Student: I'd like to understand the surface this binder covers. The target is the gamma subunit of a dissimilatory-type sulfite reductase from Thermodesulfobacteriota, and the binder is a 90-residue minibinder.

Target sequence: MEAFTIGNEVAEFSGDGYLLKPELWTEEMAQQIASHVGIANLSENHWVVIHYVRGYWDKNRTSPLISQVSRSTRFRLDQLQALFPMGLARGACRIAGLPKPDGCV

Starting design: SLSEREARRLIKKAIKVVKKVEKLVVKSKKARKRAKKILRLLRKGRSREAMKEVFELVEEVEPAPELAKAIRELFRYIGKISSILMVLMQ

This is the structural model for those sequences.
């Protein structure tokens, strides 16, 4: 289990890198996670997807399919794939501080 | 503080975008009510609740390109506001 310090808080991660308490998530933390998974700088378009995926999880307790993200955000599938080449699960959901998803692709 | 000033600046920007959204959804009573709720929540600094309402808005409308762009701007501004306010509470 890894721990990261952000401001005055200590955010703990599972051994495979998922935030244990999603309510502690901040954008600063998200940028640190993104760097670990190979995205040096989160663009404005990355942030839109990250916040959409967090909202979807907050309501449904699942991760959206990439086609649902595309429809709701109006980003094309090729745009989403370019933003998160490692996939939504390893990219957007992890950076969004969501629990490790069984079905997030 | 500088963080508080930045949050207030971002709130003003988000409010302008919500007013634009309100005009773009004038034909939907439900979407207009939600936009007004987002506006009230932003004015009270309740940015996390405002974000929940933006998510609900995006799920209830099938936006034309102009509305979709405005909703993306709300996600971005309110996301920034929420993170700043989260840090300030520490």
């Amino acid at each position: 289990m890894e721990a990261f310090t952000i401001g005055n808080e200590v955010a703990e991660f599972s051994g495979d890198g998922y935030l244990l308490k999603p309510e502690l998530w901040t954008e600063e933390m998200a940028q640190q996670i993104a760097s670990h998974v190979g995205i040096a700088n989160l663009s404005e378009n990355h942030w839109v997807v990250i916040h959409y995926v967090r909202g979807y999880w907050d309501k449904n307790r699942t991760s959206p399919l990439i086609s649902q993200v595309s429809r709701s955000t109006r980003f094309r599938l090729d745009q989403l794939q370019a933003l998160f080449p490692m996939g939504l699960a390893r990219g957007a959901c992890r950076i969004a501080g969501l629990p490790k998803p069984d079905g997030c692709v | 503080s500088l963080s508080e000033r930045e949050a207030r600046r971002l709130i003003k920007k988000a409010i302008k975008v919500v007013k634009k959204v309100e005009k773009l959804v004038v034909k939907s009573k439900k979407a207009r009510k939600r936009a007004k709720k987002i506006l009230r929540l932003l004015r009270k600094g309740r940015s996390r609740e405002a974000m929940k309402e933006v998510f609900e808005l995006v799920e209830e409308v099938e936006p034309a390109p102009e509305l979709a762009k405005a909703i993306r701007e709300l996600f971005r501004y309110i996301g920034k506001i929420s993170s700043i306010l989260m840090v300030l509470m520490q």

Which part of the target does it sit on?

Tutor: A mostly helical patch with loops at its edges. The target offers acids (Glu23, Glu27, Glu44, Asp58), aromatic residues (Trp47, Tyr52, Tyr56, Phe75) and some positive charge (Lys59, Arg61, Arg74). The binder covers it mainly with its helices 3 and 4. Keep in mind that both the structures and the binding outcomes here are computed from models of the complex, not measured.

Student: Step 1 makes three substitutions in the starting design, our first template: Lys52→Leu on helix 3, and Arg76→Ser and Lys80→Pro on helix 4. Lys52 pairs with the target's Asp58, Arg76 with Glu27 and Glu44 while lying against Trp47, and Lys80 hydrogen-bonds to Glu27 through its backbone. Does this favour binding or disfavour it?

Tutor: It disfavours it, by a wide margin in the prediction, so the template stays. The model finds no trustworthy placement, so new contacts can't be read. Proline fits poorly inside a helix, which may contribute, but three changes together leave no single culprit.

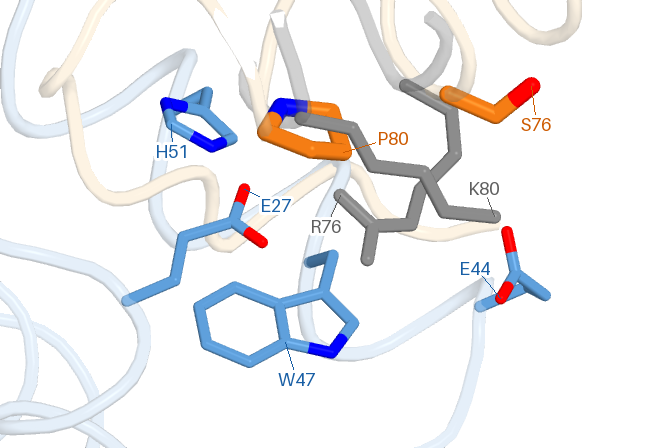
Arg76→Ser and Lys80→Pro near the target's Glu27, Glu44, Trp47 and His51, with old side chains gray, new ones orange and target residues blue. These views use one predicted model apiece and draw its polar contacts as dashes; the text goes by what most predictions agree on, which may be fewer bonds.

Student: Step 2 tries Arg48→Gln on helix 3 with Arg76→Ala and Lys80→Leu on helix 4. Arg48 only grazes the target's Glu23; the other two have the contacts we just covered. Is this variant worth pursuing for binding?

Tutor: No, it is predicted to bind far worse, and the template is unchanged. Again the modelled placement is unreliable. All three substitutions remove positive charge facing an acidic area, a possible reason, though their effects can't be separated.

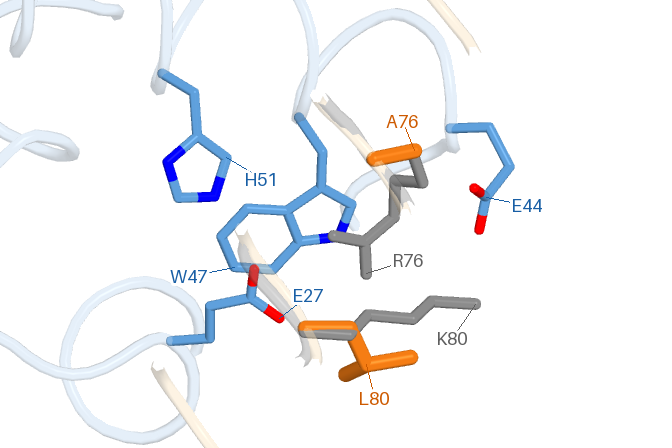
Arg76→Ala and Lys80→Leu near the target's Glu27, Glu44, Trp47 and His51.

Student: Step 3 is a single substitution, Gly45→Ala, in a loop with no lasting contact to the target. Describe its binding consequence.

Tutor: Improvement, and a large one in the prediction; Ala45 joins the template. Ala45 doesn't touch the target either. The changes are elsewhere: Arg48 now pairs with the target's Asp58, though close to the like-charged Arg61, and Lys52 moves from Asp58 to lie against Lys59. Met51 loses His51, and Val58 loses Tyr52. Alanine is less flexible than glycine, so a steadier loop is a reasonable inference, but the contacts don't prove it.

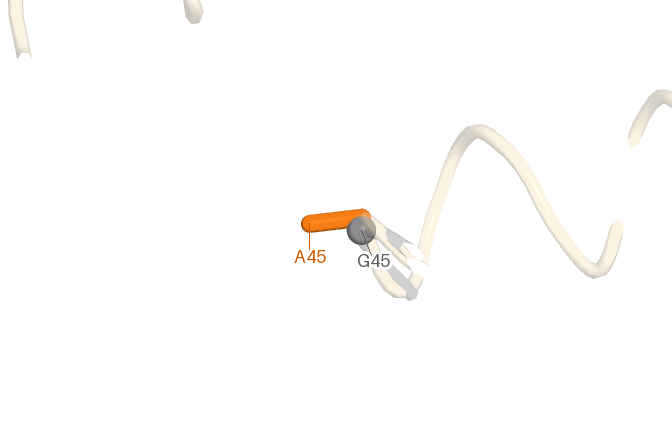
Gly45→Ala, with the old binder laid onto the new pose; no target residue is close enough to be drawn.

Student: Step 4 substitutes Pro63→Ile in the loop before helix 4, where the proline rests on the target's Arg74. Is this variant worse at binding than the template?

Tutor: Yes, far worse by prediction, so the template keeps Pro63. Ile63 settles against the target's Phe75 instead, and the whole binder adopts a different pose. Perhaps the greasy isoleucine is drawn to that aromatic ring at the expense of the original fit.

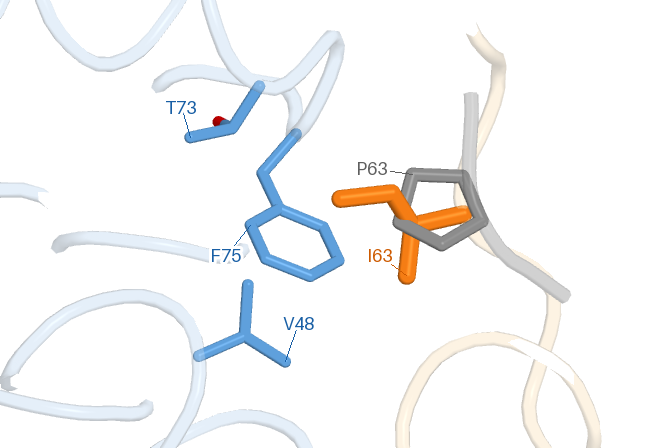
Pro63→Ile near the target's Val48, Thr73 and Phe75, with the old binder laid onto the new pose.

Student: Step 5 isolates position 76 on helix 4 with Arg76→Pro. The arginine pairs with the target's Glu27 and Glu44 and touches Trp47. I'd be very thankful if you could tell me whether it loses or gains affinity relative to the template.

Tutor: It loses affinity, according to the prediction, and the template stands. Pro76 touches Val48 but gives up both charge pairs and Trp47. Contacts from Glu56 to Lys59, Pro63 to Arg74 and Gln90 to Leu24 also go. A proline within a helix, unable to replace the arginine's charge, is a likely cause.

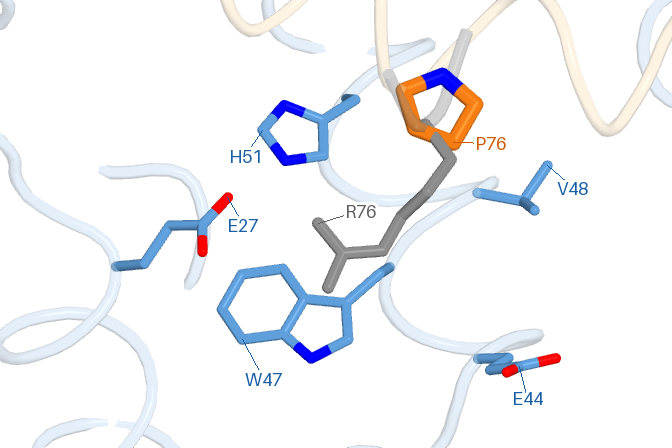
Arg76→Pro near the target's Glu27, Glu44, Trp47, Val48 and His51.

Student: Step 6 combines Val58→Ile and Glu59→Asp on helix 3 with Arg76→Glu on helix 4. Val58 touches the target's Ser72, Glu59 grazes Gln68, and Arg76 is as before. Is this a worse binder than the template?

Tutor: No, it is predicted to bind about the same, and the template isn't replaced. Ile58 keeps Ser72, while Asp59 has no lasting contact. Glu76 sits near the like-charged Glu44, yet still touches Trp47, which may soften the loss. So the charge pairs at 76 look less indispensable than one might assume, at least in this combination.

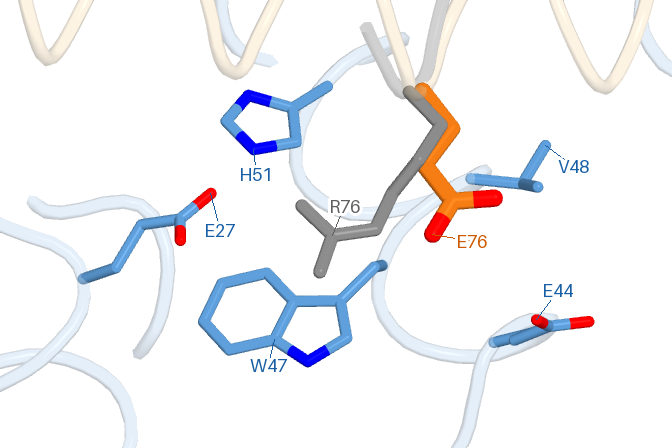
Arg76→Glu near the target's Glu27, Glu44, Trp47, Val48 and His51.

Student: Step 7 changes three helix 4 residues: Phe75→His, Arg76→Ile and Ser83→Gly. Phe75 lies on the target's Tyr52, Arg76 holds its acids and Trp47, and Ser83 touches Trp25. Does this favour binding or disfavour it?

Tutor: The prediction says it disfavours binding, so we keep the template. His75 still meets Tyr52, and Ile76 lies against Glu44, Trp47 and Val48, but Gly83 loses Trp25. Ile76 can't form charge pairs and glycine has no side chain to offer; either could matter, and the trio doesn't say which.

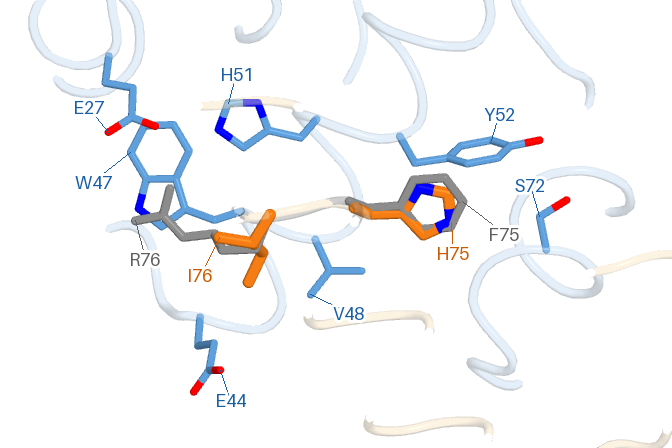
Arg76→Ile and Phe75→His near the target's Glu27, Glu44, Trp47, Val48, His51, Tyr52 and Ser72.

Student: Step 8 brings Glu56→Asp and Val58→Gln on helix 3 and Met86→Glu on helix 4. Glu56 pairs with the target's Lys59, Val58 touches Ser72, and Met86 lies on Glu23. Is this variant worth pursuing for binding?

Tutor: No, it's expected to bind worse, and the template holds. Asp56 keeps the charge pair, and Gln58 even gains hydrogen bonds to Ser72. Glu86, however, now lies against Glu23, and two negative charges side by side are a plausible cost, though not an isolated one.

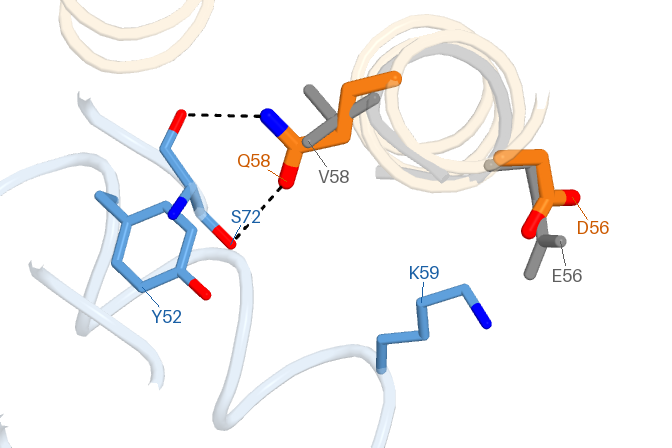
Val58→Gln and Glu56→Asp near the target's Tyr52, Lys59 and Ser72.

Student: Step 9 has Val58→Met on helix 3, Pro63→Asp in the loop and Arg72→Ser on helix 4. Val58 touches the target's Ser72 and Pro63 its Arg74. Arg72 reaches Val48, Arg74 and Phe75, and its side chain hydrogen-bonds to the backbone of Thr73 and Arg74. Describe the binding consequence.

Tutor: Decline, a steep one in the prediction; the template remains. There is no dependable pose to read. Serine is much shorter than arginine and probably can't span the same contacts, but the other two changes may share the blame.

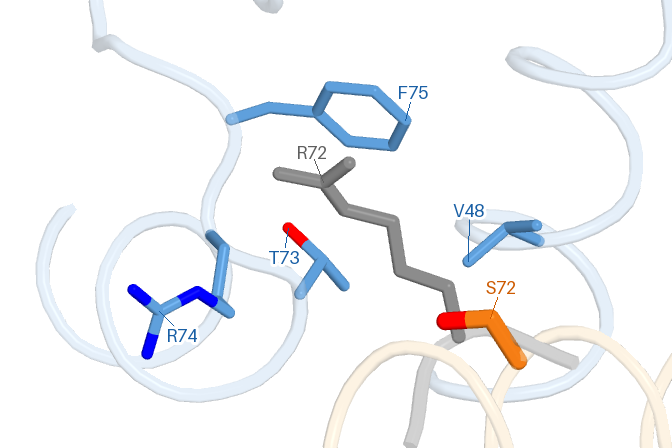
Arg72→Ser near the target's Val48, Thr73, Arg74 and Phe75.

Student: Step 10 reverses a charge on helix 3: Glu56→Arg, where the glutamate pairs with the target's Lys59. Is this variant worse at binding than the template?

Tutor: No, they're predicted to be comparable, so the template doesn't change. Arg56 still lies along Lys59 without the charge pair. Val58 and Pro63 lose their contacts, but Lys52 touches Asp58 and Glu59 hydrogen-bonds to Tyr52 and Gln68. Those gains may offset the losses.

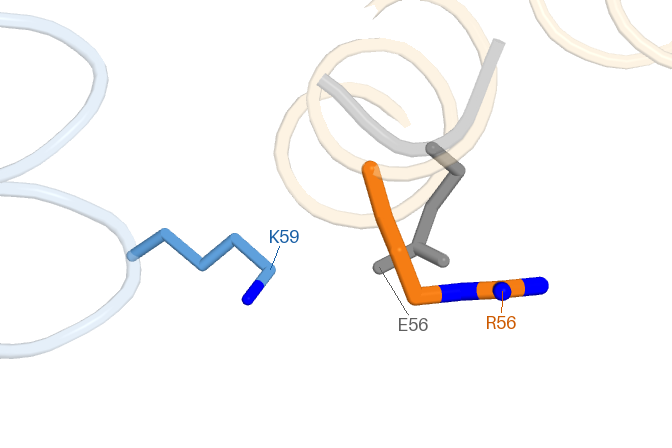
Glu56→Arg near the target's Lys59.

Student: Step 11 tests size on helix 3 with Val58→Trp, where valine touches the target's Ser72. I'd be very thankful if you could tell me whether it loses or gains affinity relative to the template.

Tutor: It loses affinity in the prediction, and Val58 stays in the template. Trp58 actually gains local contacts, touching Ser72 and Arg74 and hydrogen-bonding to Ser72's backbone. Meanwhile Arg72 loses its bond to Arg74's backbone, and Gln90 loses Leu24. The bulky ring may disturb its neighbours, so more contact at one spot needn't help overall.

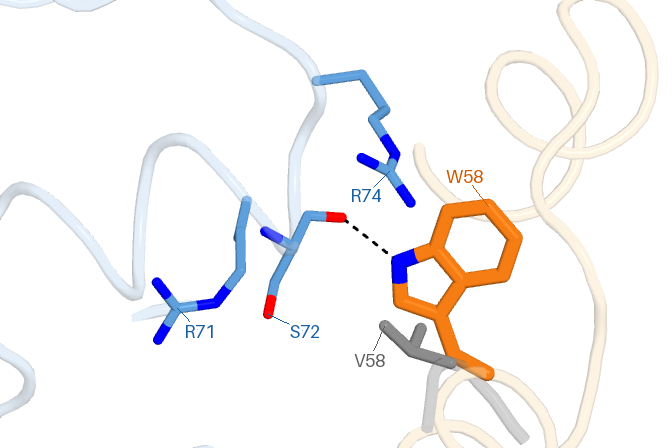
Val58→Trp near the target's Arg71, Ser72 and Arg74.

Student: Step 12 is Lys52→Arg on helix 3, where lysine lies against the target's Lys59. Is this a worse binder than the template?

Tutor: No, the prediction puts it about level, and the template keeps Lys52. Arg52 retains Lys59 and adds a charge pair and a backbone-directed hydrogen bond to Asp58, while Glu56 loses some packing on Lys59. The positive charge is preserved, which may be why little changes.

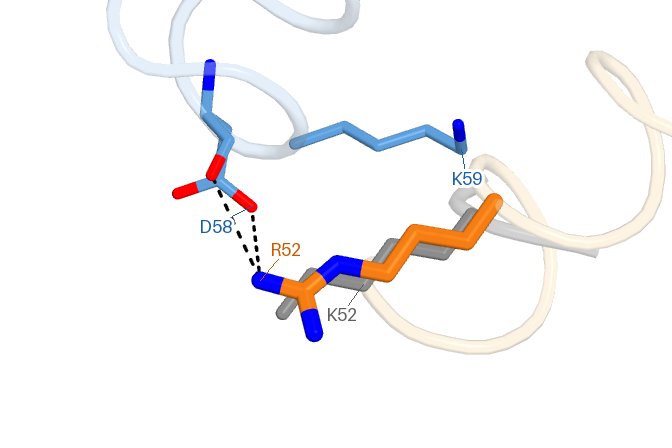
Lys52→Arg near the target's Asp58 and Lys59.

Student: Step 13 combines Lys13→Arg on helix 1, away from the target, with Ala68→Glu and Arg72→His on helix 4. Ala68 touches the target's Arg74; Arg72 has the contacts from step 9. Does this favour binding or disfavour it?

Tutor: It favours it, by a plain margin in the prediction, and all three enter the template. Arg13 still touches nothing on the target. Glu68 rests on Arg74, and His72 keeps Val48, Phe75 and the hydrogen bond to Thr73's backbone. A negative residue beside Arg74 may help, but no single substitution earns the credit.

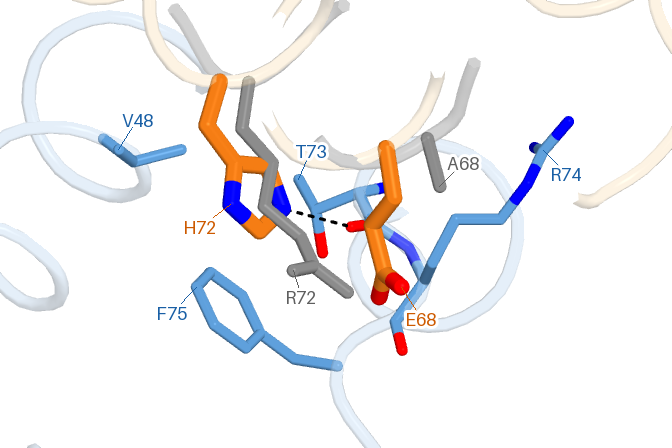
Arg72→His and Ala68→Glu near the target's Val48, Thr73, Arg74 and Phe75.

Student: Step 14 revisits that position on helix 4 with His72→Lys. Is this variant worth pursuing for binding?

Tutor: Not for binding; it's predicted to be unchanged, so the template keeps His72. Lys72 still covers Val48 and Phe75 but drops the bond to Thr73's backbone, while Ile71 picks up Arg74. Lysine's long side chain probably preserves enough of the contact.

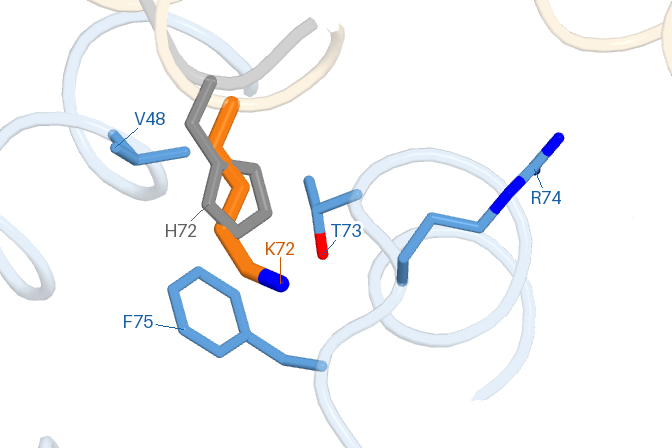
His72→Lys near the target's Val48, Thr73, Arg74 and Phe75.

Student: Step 15 takes Arg48→Lys on helix 3 with His72→Asn and Val87→Tyr on helix 4. Arg48 pairs with the target's Asp58, His72 is as above, and Val87 skims several residues around Leu24. Describe the binding consequence.

Tutor: Decline, by prediction, and the template stays. Lys48 loses Asp58 yet remains near Arg61. Asn72 keeps Thr73's backbone but loses Phe75, and Tyr87 only brushes Glu23. Arg76's pair with Glu27 and Glu56's with Lys59 vanish too. Weaker charge pairing is a fair inference, shared among three changes.

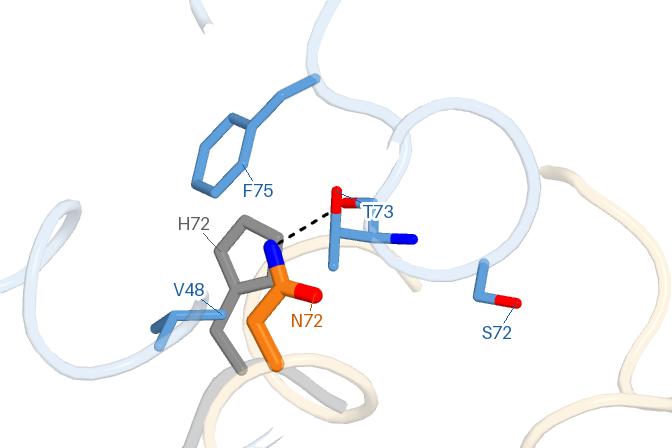
His72→Asn near the target's Val48, Ser72, Thr73 and Phe75.

Student: Step 16 trims helix 3 with Phe55→Ala. The phenylalanine lies over the target's Tyr52, Gly55, Tyr56 and Lys59. Is this variant worse at binding than the template?

Tutor: Yes, worse in the prediction, so Phe55 stays in the template. The binder takes a different pose, with Ala55 against the target's Arg76 and Leu77. Alanine is probably too small to hold the original patch.

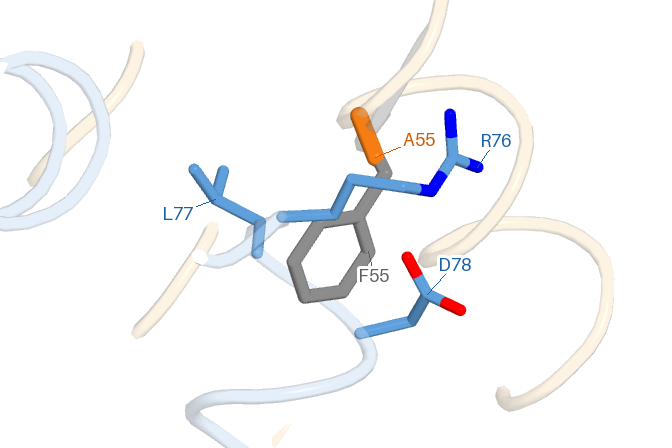
Phe55→Ala near the target's Arg76, Leu77 and Asp78, with the old binder laid onto the new pose.

Student: Step 17 joins Glu56→Ala on helix 3 to Ile71→Thr and Arg76→Gly on helix 4. Glu56 pairs with the target's Lys59, Ile71 skims Ser72, and Arg76 holds Glu27, Glu44 and Trp47. I'd be very thankful if you could tell me whether it loses or gains affinity relative to the template.

Tutor: It loses affinity, heavily so in the prediction, and the template survives. The modelled pose can't be relied on. Glycine loosens helices and brings no side chain, a possible factor among the three.

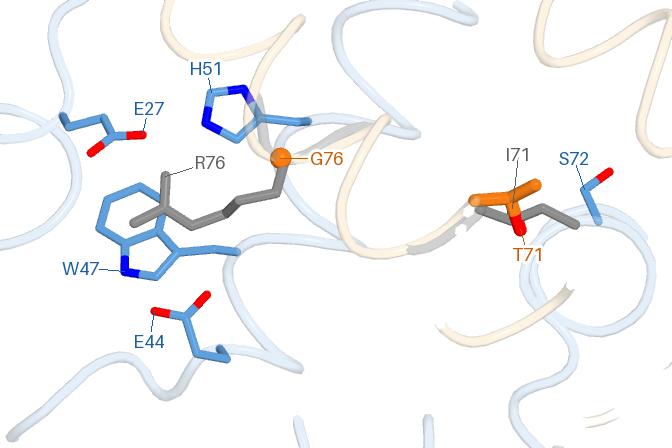
Arg76→Gly and Ile71→Thr near the target's Glu27, Glu44, Trp47, His51 and Ser72.

Student: Step 18 has Val58→Ile on helix 3 with Glu68→Leu and Gly79→Ala on helix 4. Val58 touches the target's Ser72 and hydrogen-bonds to Arg74 through its backbone, Glu68 lies on Arg74, and Gly79 passes close to His51. Is this a worse binder than the template?

Tutor: Yes, it is predicted to bind far worse, so the template is retained. The pose shifts: Ile58 gains Tyr52 but loses the Arg74 bond, Leu68 stays on Arg74, and Ala79 skims Glu27, Trp47 and His51. Arg48 swaps Asp58 for Glu27. Extra bulk at 79 might push the helix away, but that is only one candidate.

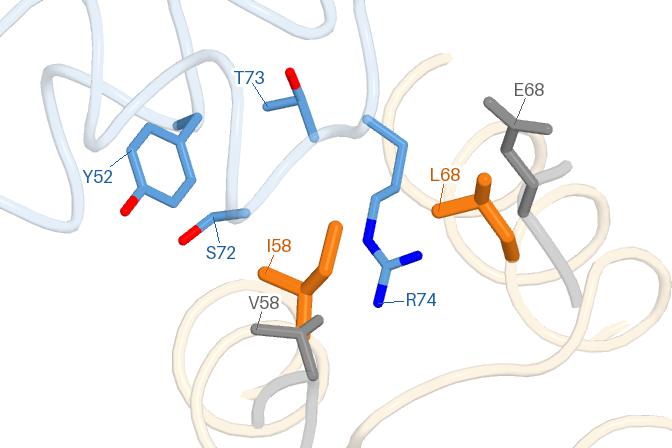
Val58→Ile and Glu68→Leu near the target's Tyr52, Ser72, Thr73 and Arg74.

Student: Step 19 combines Phe55→Leu on helix 3, Pro63→Asn in the loop and Glu68→Ser on helix 4. Phe55 covers its usual patch, Pro63 grazes the target's Arg74, and Glu68 lies on it. Does this favour binding or disfavour it?

Tutor: Neither, it seems, from the prediction, and the template is kept. Leu55 holds Tyr52, Gly55 and Lys59 but not Tyr56; Asn63 and Ser68 stay by Arg74. Leucine is still a sizeable hydrophobic residue, which may explain why it copes where alanine doesn't.

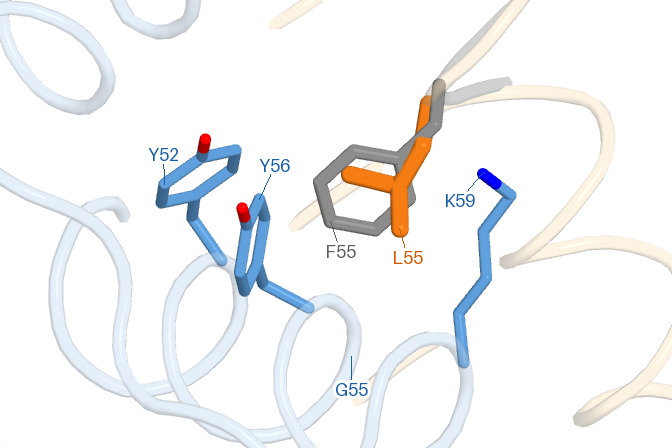
Phe55→Leu near the target's Tyr52, Gly55, Tyr56 and Lys59.

Student: So which design is best overall?

Tutor: The template from step 13, carrying Gly45→Ala, Lys13→Arg, Ala68→Glu and Arg72→His. It is predicted to bind far better than the starting design.

Final design: SLSEREARRLIKRAIKVVKKVEKLVVKSKKARKRAKKILRLLRKARSREAMKEVFELVEEVEPAPELEKAIHELFRYIGKISSILMVLMQ

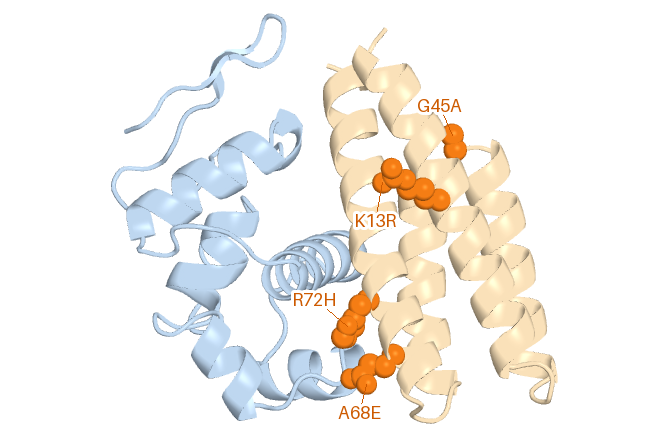
The whole final complex, target pale blue and binder pale orange, with side chains that differ from the start as orange spheres.

Student: What does this target want from a binder?

Tutor: The predictions favor these habits. At 55, use a large hydrophobic side chain for the Tyr52 patch: Phe is best supported, Leu is tolerated in a combination, and Ala is too small. At 72, choose something that reaches Val48 and Phe75; His and Lys both serve, while Ser and Asn appear only in losing combinations.

Facing the acids, keep Lys80, and Arg or Lys at 52. Arg76 is the safe choice: proline there is worse on its own, although Glu was tolerated in one combination, so its charge isn't proven essential. Arg48 pairs with Asp58, but its own value was never isolated.

Keep Val58 modest in size, since Trp hurts. Position 56 is forgiving, as even a reversed charge costs little. Near Arg74, keep Pro63 rather than Ile; at 68, Glu and Ser both look acceptable, while Leu is doubtful. Away from the contacts, Ala45 is the clearest single gain.

Avoid proline inside helix 4, and be wary of glycine there, or of an acid at 86 beside Glu23; those last two warnings rest on combined changes.